# Comparing minibinder variants against a TetR/AcrR family regulator

The target is a TetR/AcrR family transcriptional regulator.

Target sequence: MPDKRRLILDAAVRVFARQGFHACRVSDIADEAGVAYGLVYHYFASKDEVLNTLFLERWNVMLEHIREVDAKPLPVREKLAAIAAFIIDSYRHDPDLMKVIIVEVTRAANSFGQTHLAEIRTAYELIGGIVAKAQADGDFKDEIEARFAAMAFYGTIEQLLTGWIFGLLPQGAEEFERAKWLVVETVCGGLEHGGEGARRSREGPAGAHQHARGGAAK

Starting binder sequence: SNLTKAEKEAIYLQKLKALKDSEDELKERKSDSDDKDIRKESQQAIKAVQQKIKDLKQYYRDHIEPL

A model of the two together, with the target as the first chain:
């Protein structure tokens, strides 16, 4: 039984990524999985439930990662770098699943009344909490509300993933590492008090970088 | 962060639509097939989805509507 449920979920990722969620029927998932039509309905009442399960499984892993990173005694720049790396590496590992999550869920969930609004808000609240703590500690400027910074941080990452999904950006190990570096430099560079540390960070992930701890409180 | 009543109602309506769409697909599959096993399988799934619709409507009445 557990093996069949996972088989159905894995097949659903391929079908949703290939055909789109709205054009997909449960029979398409059953055919892709090589299972009886009724077996899909044993586990899931609808294709929406299949998509919800796929989203919640991956999204909750990300939320747990953010909580774990936030709990560590790390500089805020390193916390945000770890989060950006996790999300970008999730795309590298499973681009079809990340395509489904971004195209079919997170973009749709930005509309009022979407099924997953609470889970999406939680991600922004967790990232916003990291930013707000850094503002309170004097590590970040406090002129930019933490909620806006969190949305800009995640939105930058999501737009890079969108670029790869639609073939607008080159892919490769160097490109993914440069993207992680770019997100951190643009967001943290804008939030940190100015100085030599921000300039040195532009060497990229391959260059050794020591982040200067400058945080003058405002 | 807690969802508003309006947000909970919108989620309810989306879940209800998804279940009704599944019910329709299953009824179509049943009506299109002469295979006795497919018809029986489809009918069993229809009953399960109909029960989920009933439970969802009860949840709405008990936990969302009164807000």

Every structure and effect on binding here is computed, so each is at best a plausible estimate and none is a measurement.

## Trial 1: A45L

The starting binder cannot be placed reliably on the target, so Ala45, in its second helix, has no assignable contacts. What happens with leucine there?

Predicted affinity is far higher. Leu45 rests against target Tyr37 and Tyr41, probably giving their rings a hydrophobic partner that alanine is too short to supply. This variant becomes the template, the running best on which new trials are built and against which they are judged.

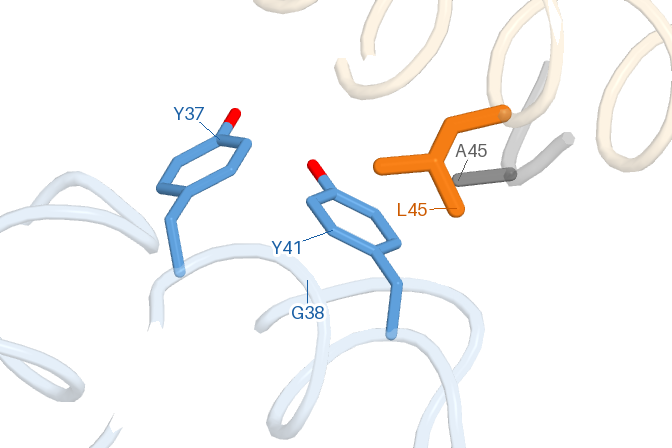
A45L beside target Tyr37, Gly38 and Tyr41, with the old side chain gray, the new one orange and target residues blue. The close-ups each come from a single predicted structure, whose polar contacts are dashed; the text follows the consensus of the predictions, so the two can differ.

## Trial 2: N2R+V49I

Neither Asn2, in a binder loop, nor Val49, in the second helix, keeps steady contact with the target. Do larger side chains make a difference?

The pair is predicted to strengthen binding, and both replacements enter the template. Ile49 meets target Tyr41 and Ala45, while Arg2 only grazes target Arg121. Isoleucine's extra carbon plausibly extends the hydrophobic patch, though the two contributions cannot be separated.

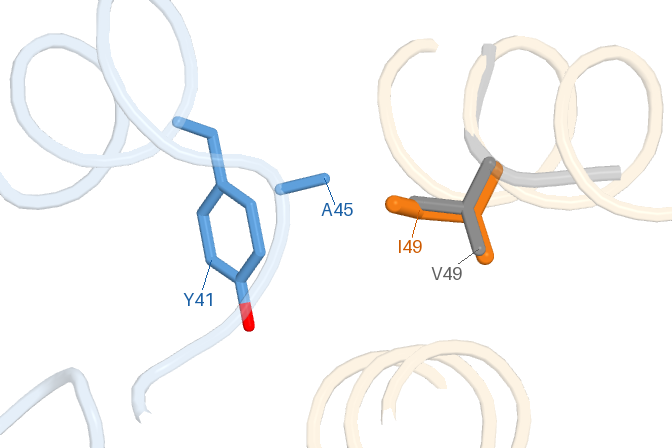
V49I beside target Tyr41 and Ala45.

## Trial 3: A18G+A48M

In the binder's first helix, Ala18 lies against target Asp48; in its second, Ala48 has no steady partner. What if one shrinks and the other grows?

The calculation favors the change, and both replacements are carried forward. Met48 reaches target Tyr41, while Gly18 just brushes target Ser46 and Asp48. Binder Gln14 leaves target Thr115, and binder Asp21 now sits near the similarly charged target Asp48. Fuller burial of the tyrosine or relief of crowding at position 18 could outweigh these apparent costs.

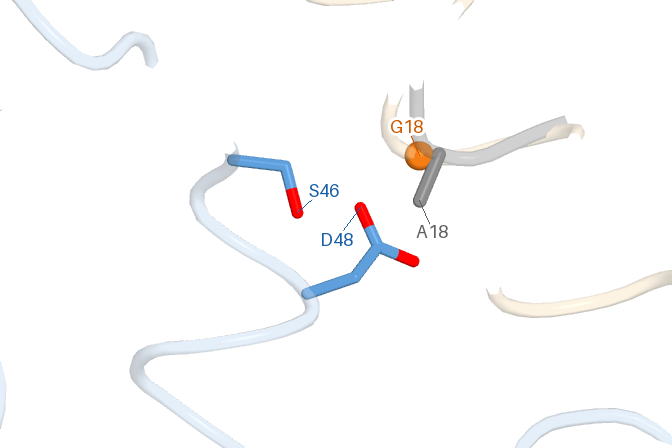
A18G beside target Ser46 and Asp48.

## Trial 4: R29G

Arg29, in the binder's first helix, leans on target Tyr37. What follows from removing its side chain?

Predicted affinity is lower, and the template stands. Gly29 holds no lasting contact, although binder Glu25 gains a salt bridge to target Arg25. The lost packing and glycine's tendency to loosen helices may both contribute.

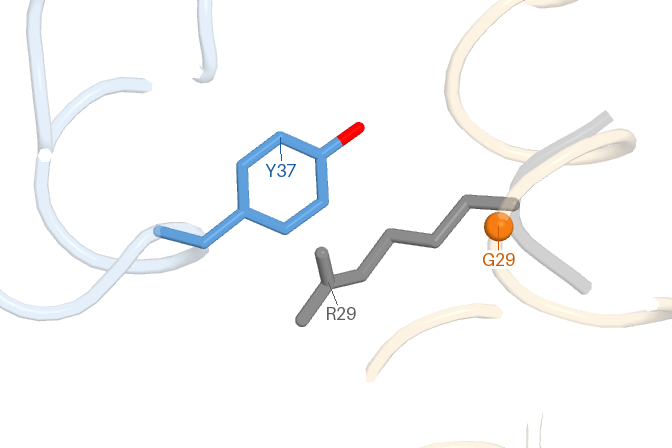
R29G beside target Tyr37.

## Trial 5: I11K+S22M

On the first helix, binder Ile11 touches target Thr115, while binder Ser22 contacts target Tyr41 and hydrogen-bonds to the backbone of target Ala45. How do lysine and methionine compare?

They are disfavored by the calculation and left out. Lys11 bonds to the backbone of target Thr115 and pairs with target Glu119. Met22 touches target Tyr41, Ser46 and Lys47 but lacks serine's hydrogen bond, and binder Glu25 loses its packing against target Val26 and its bonds to Ser27 and Tyr37. The bulkier methionine may disturb this polar network, though neither replacement is tested alone.

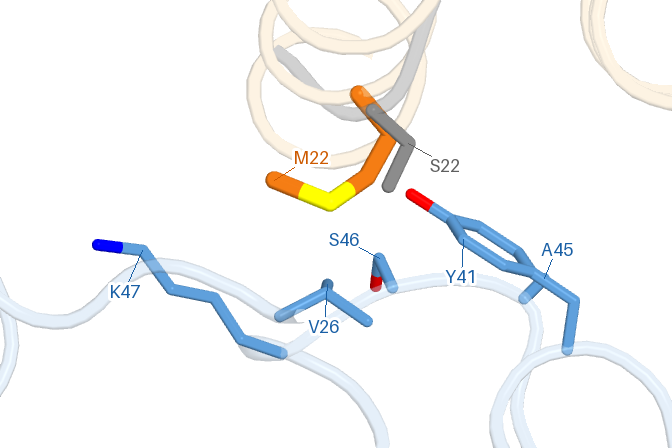
S22M among target Val26, Tyr41, Ala45, Ser46 and Lys47.

## Trial 6: R29Q+E41L

Binder Arg29 lies against target Tyr37, and Glu41, on the binder's second helix, skims target Tyr37 and Gly38. What does removing both charges do?

It is predicted to weaken binding, so neither replacement stays. Gln29 still meets Tyr37, Leu41 grazes only Gly38, and binder Met48 and Ile49 leave target Tyr41. Binder Glu25 trades its hydrogen bond with Tyr37 for a salt bridge to target Arg25. A poorer fit around the tyrosines is a possible cause, arising from either replacement.

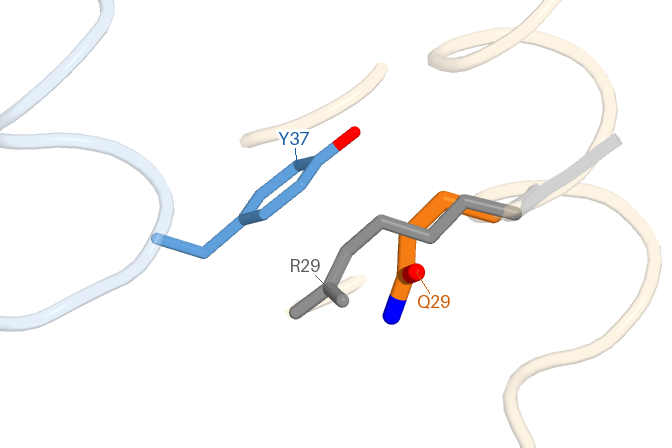
R29Q beside target Tyr37.

## Trial 7: Q14R+G18Y

On the first helix, binder Gln14 hydrogen-bonds to target Asp48 and touches Phe112, while binder Gly18 lightly brushes target Ser46 and Asp48. How do two large residues fare here?

Predicted affinity is about the same, and the template is retained. Arg14 forms a salt bridge with target Asp48 and contacts Phe112 and Thr115. Tyr18 lies against target Phe21, Lys47 and Asp48, and binder Asp21 is no longer close to Asp48. These contacts look helpful and do not explain the absence of a gain.

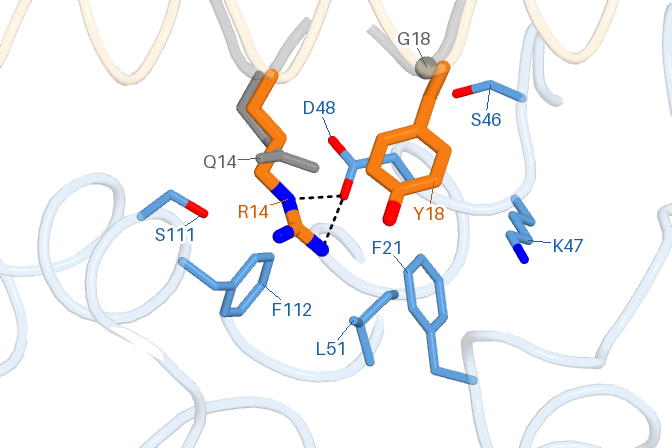
Q14R+G18Y among target residues including Phe21, Lys47, Asp48 and Phe112.

## Trial 8: R29Y

Binder Arg29 offers target Tyr37 a long side chain with a flat, charged tip. What if it offers an aromatic ring instead?

The calculation shows little preference, so arginine stays. Tyr29 keeps the contact with Tyr37, suggesting that a broad packing surface matters more here than charge. Other changes may offset one another: binder Gln14 gains target Thr115 and binder Glu25 pairs with target Arg25, while binder Met48 and Ile49 lose target Tyr41.

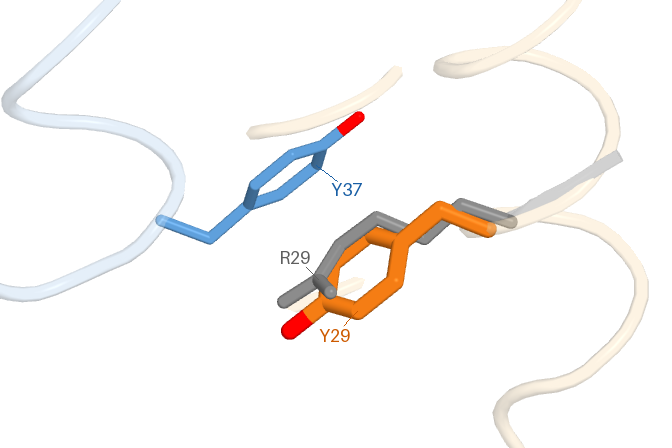
R29Y beside target Tyr37.

## Trial 9: L19Q+E25Y

Leu19, on the binder's first helix, scarcely reaches target Ala45 and Ser46. Further along, Glu25 lies against target Arg25 and Val26 and hydrogen-bonds to Tyr37 and the backbone of Val26 and Ser27. What do glutamine and tyrosine bring?

Predicted affinity is far lower, and the pair is set aside. The binder can no longer be positioned with confidence, so there are no new contacts to interpret. Losing glutamate's hydrogen bonds is a likely cause, although L19Q may contribute.

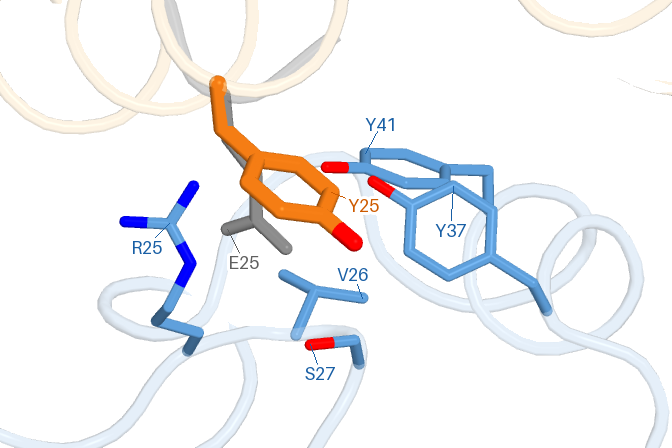
E25Y, with the variant laid onto the earlier design's pose, beside target Arg25, Val26, Ser27, Tyr37 and Tyr41.

## Trial 10: Q14H+E28W

Binder Gln14 contacts target Asp48 and Phe112, and binder Glu28, on the same helix, forms a salt bridge with target Arg25. How do rings at both positions perform?

The calculation disfavors them, leaving the template as it is. His14 hydrogen-bonds to target Asn52 and Ser111 in place of Asp48, and touches Phe112 and Thr115. Trp28 hardly reaches Arg25, and binder Glu7 loses target Leu117. The new contacts perhaps fail to repay the loss of two bonds to charged partners.

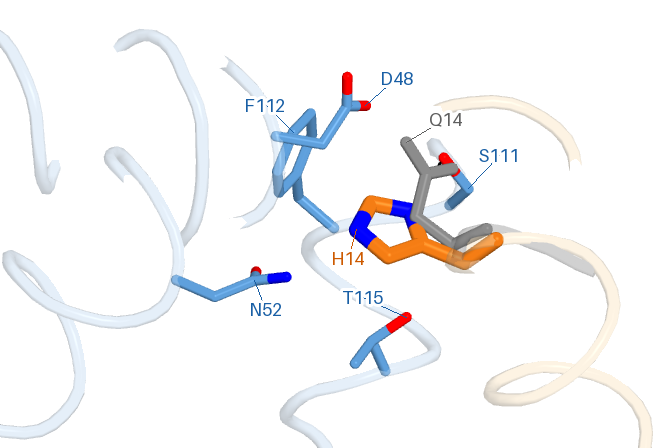
Q14H among target Asp48, Asn52, Ser111, Phe112 and Thr115.

## Trial 11: G18L

Binder Gly18 makes only glancing contact with target Ser46 and Asp48. What does leucine do in its place?

It is predicted to weaken binding greatly and is not kept. No dependable arrangement of the complex emerges. A branched hydrophobic side chain may fit this polar spot poorly, but size alone is an inadequate explanation, since tyrosine is tolerated alongside Q14R.

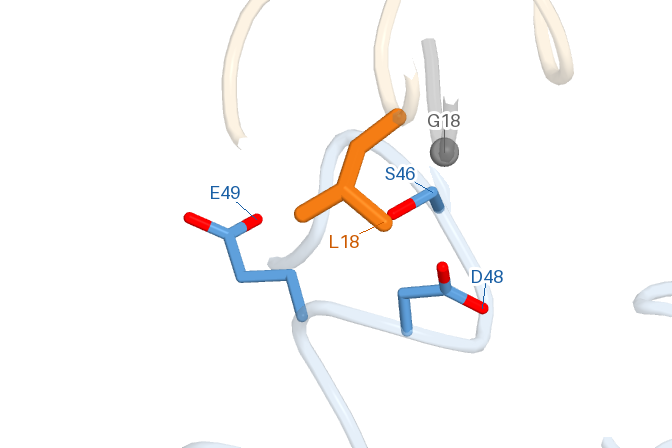
G18L beside target Ser46, Asp48 and Glu49.

## Trial 12: Q14D+E25S

Binder Gln14 hydrogen-bonds to target Asp48, and binder Glu25 to target Val26, Ser27 and Tyr37. What happens when both become shorter but stay polar?

The pair is strongly disfavored by the calculation and dropped. Asp14 touches target Phe112 and Thr115 but puts a negative charge near Asp48, while Ser25 finds no consistent partner. Charge repulsion and insufficient reach probably combine.

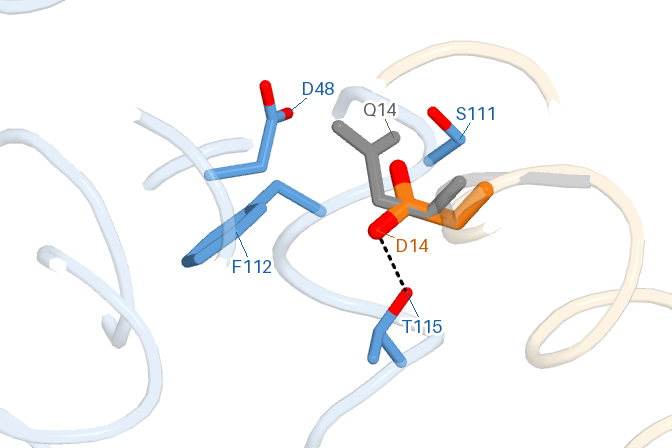
Q14D among target Asp48, Ser111, Phe112 and Thr115.

## Trial 13: A10I+Q51K

Ala10, on the binder's first helix, touches target Gln114, while Gln51, on its second, has no regular contact. Do added bulk and a positive charge matter?

Predicted affinity is essentially unchanged, and the template remains. Ile10 meets the same Gln114, and Lys51 gains no partner. Both sites seem to have room for these side chains without offering them anything new.

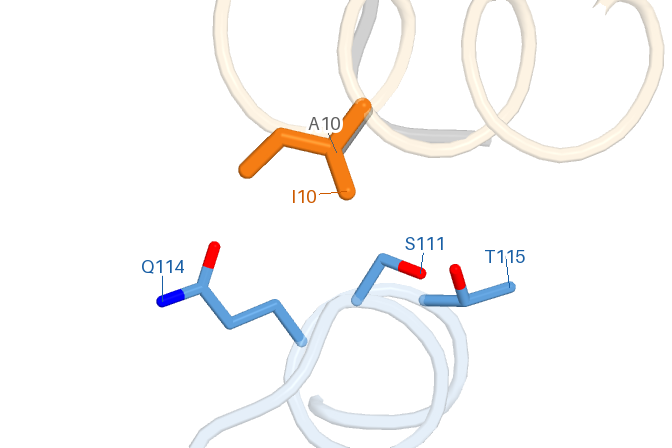
A10I beside target Ser111, Gln114 and Thr115.

## Trial 14: S1Q+E25V

Ser1, at the binder's tip, hydrogen-bonds to target Arg121 and Glu125, while binder Glu25 bonds to target Val26, Ser27 and Tyr37. What is the effect of glutamine and valine?

Binding is predicted to weaken, and neither is adopted. Gln1 has no steady contact, and Val25 only skims target Tyr37 and Tyr41. Binder Glu7, Ser22 and Glu28 also lose their respective contacts with target Leu117, Tyr41 and Arg25. Valine's side chain cannot hydrogen-bond, which may explain the decline, but both positions give up bonds.

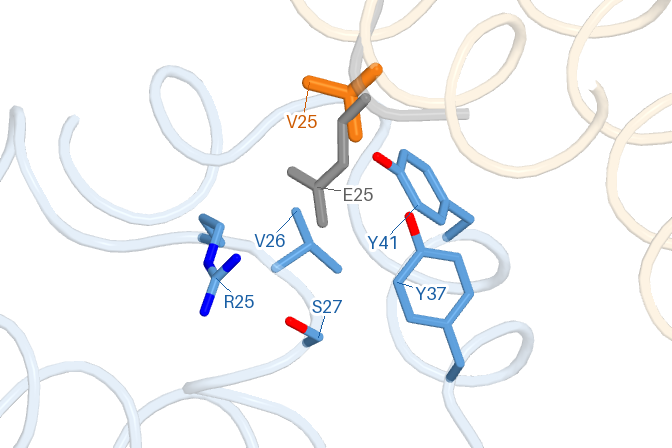
E25V among target Arg25, Val26, Ser27, Tyr37 and Tyr41.

## Trial 15: Q14D+L45I

In the template, Gln14 contacts target Asp48 and Phe112, and Leu45 rests on target Tyr41. How does an acid at the first site combine with leucine's isomer at the second?

Predicted affinity is lower, so the template holds. Asp14 touches target Thr115 and again lies near Asp48. Ile45 retains Tyr41, but binder Met48 loses it, and binder Ile49 loses target Ala45. Repulsion between the acids, altered packing along the second helix, or both could be responsible.

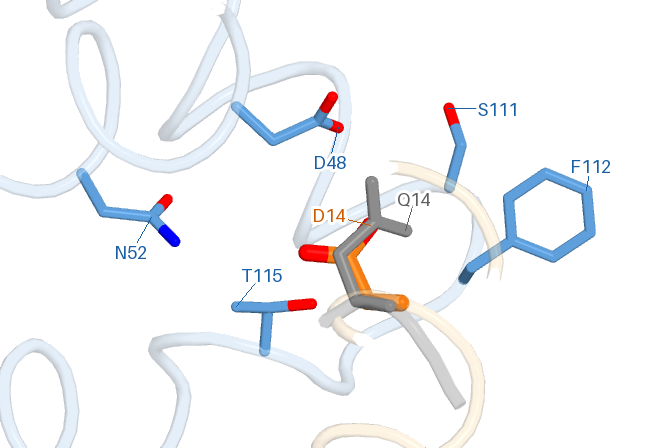
Q14D among target Asp48, Asn52, Ser111, Phe112 and Thr115.

## Trial 16: A10Q+E25Y

Binder Ala10 sits against target Gln114, and binder Glu25 bonds to target Val26, Ser27 and Tyr37. What comes of enlarging both?

The calculation strongly disfavors the pair, which is not carried forward. The binder shifts on the target: Gln10 grazes target Thr115, Tyr25 keeps only target Arg25, and binder Glu7 leaves target Leu117. Every variant lacking Glu25 falls behind, whatever accompanies the change, which points to its carboxylate without isolating it.

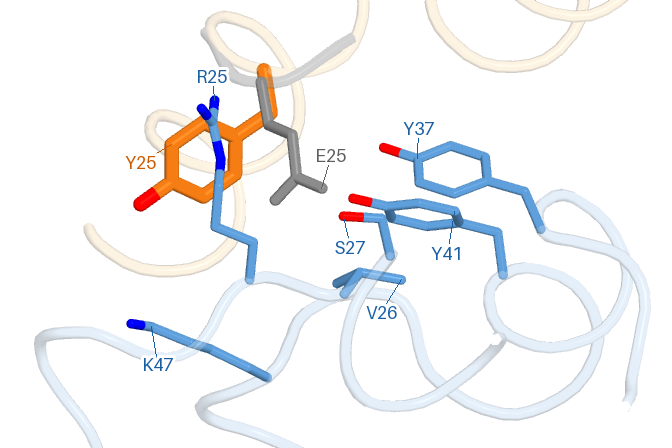
E25Y among target residues including Arg25, Val26, Ser27 and Tyr37.

## Trial 17: S1N+Q58K

Binder Ser1 bonds to target Arg121 and Glu125, while Gln58, on the binder's second helix, has no stable target partner. What changes with asparagine and lysine?

Predicted binding stays about level, and the template is kept. Neither new residue engages the target steadily. The serine's bonds therefore seem dispensable, perhaps because a chain end is mobile and exposed to water. This also makes E25V the likelier cause of the decline in trial 14.

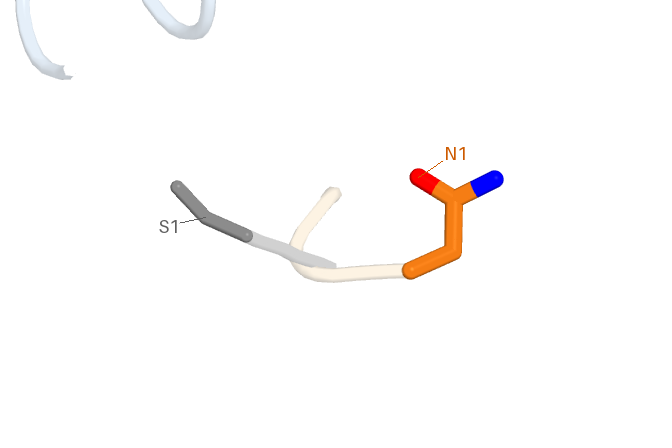
S1N, with the old binder laid onto the new pose and no target residue close enough to draw.

## Trial 18: M48V+K52W

On the binder's second helix, Met48 contacts target Tyr41 and Lys52 lies against target Ala45. What if bulk moves from the first position to the second?

Predicted affinity is much lower, and the template is unchanged. With no trustworthy placement of the binder, contacts cannot explain the result. Valine may be too short or suit the helix poorly, and tryptophan may crowd the target surface.

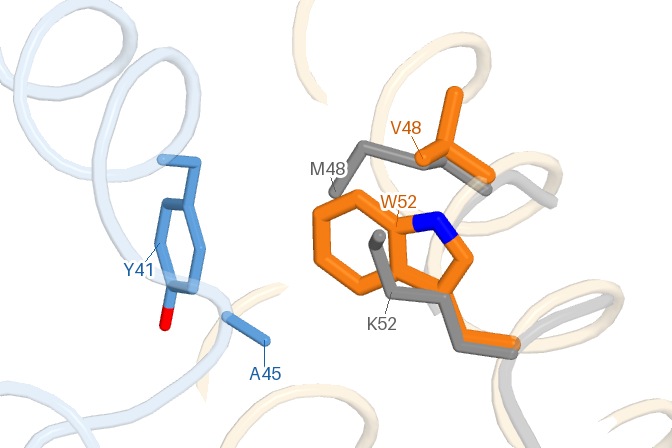
M48V+K52W beside target Tyr41 and Ala45.

## What this target wants from a binder

The best design by prediction is the template from trial 3, carrying N2R+A18G+A45L+A48M+V49I. Its predicted affinity is far higher than that of the start, and its interface is modelled with confidence.

Final binder sequence: SRLTKAEKEAIYLQKLKGLKDSEDELKERKSDSDDKDIRKESQQLIKMIQQKIKDLKQYYRDHIEPL

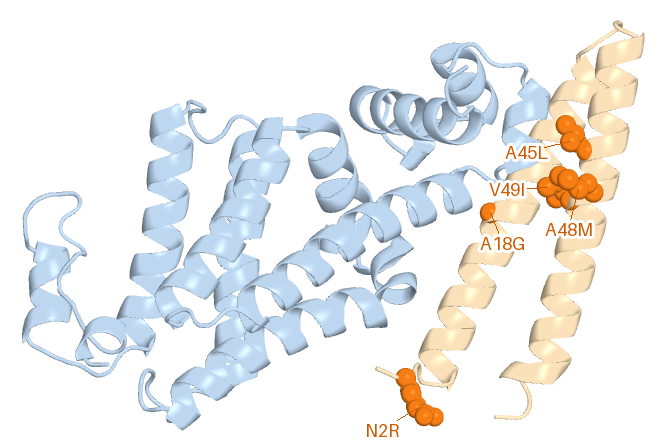
The whole final complex, with the target pale blue, the binder pale orange and side chains that differ from the start as orange spheres.

On the binder's second helix, the predictions favor hydrophobic side chains gathered around target Tyr41. Leu45 has the clearest support, as the only gain from a single replacement. Met48 and Ile49 extend the patch, though each arrives with another change.

On the first helix, they favor well-matched polar groups: Glu25 to reach target Tyr37 and the backbone of Val26 and Ser27, a small Ser22 for the backbone of target Ala45, and Glu28 opposite target Arg25. Position 14 appears to suit a hydrogen-bond donor that reaches target Asp48, such as glutamine or arginine. All these preferences are inferred from paired replacements. Single replacements support a large side chain, arginine or tyrosine, at position 29 against target Tyr37.

The predictions disfavor leucine at binder position 18 and glycine at 29, along with variants that give up Glu25, put aspartate at 14 or carry M48V+K52W. Positions 1, 10, 51 and 58 tolerate some change. Overall, they favor covering the target's tyrosines while preserving the hydrogen bonds beside them.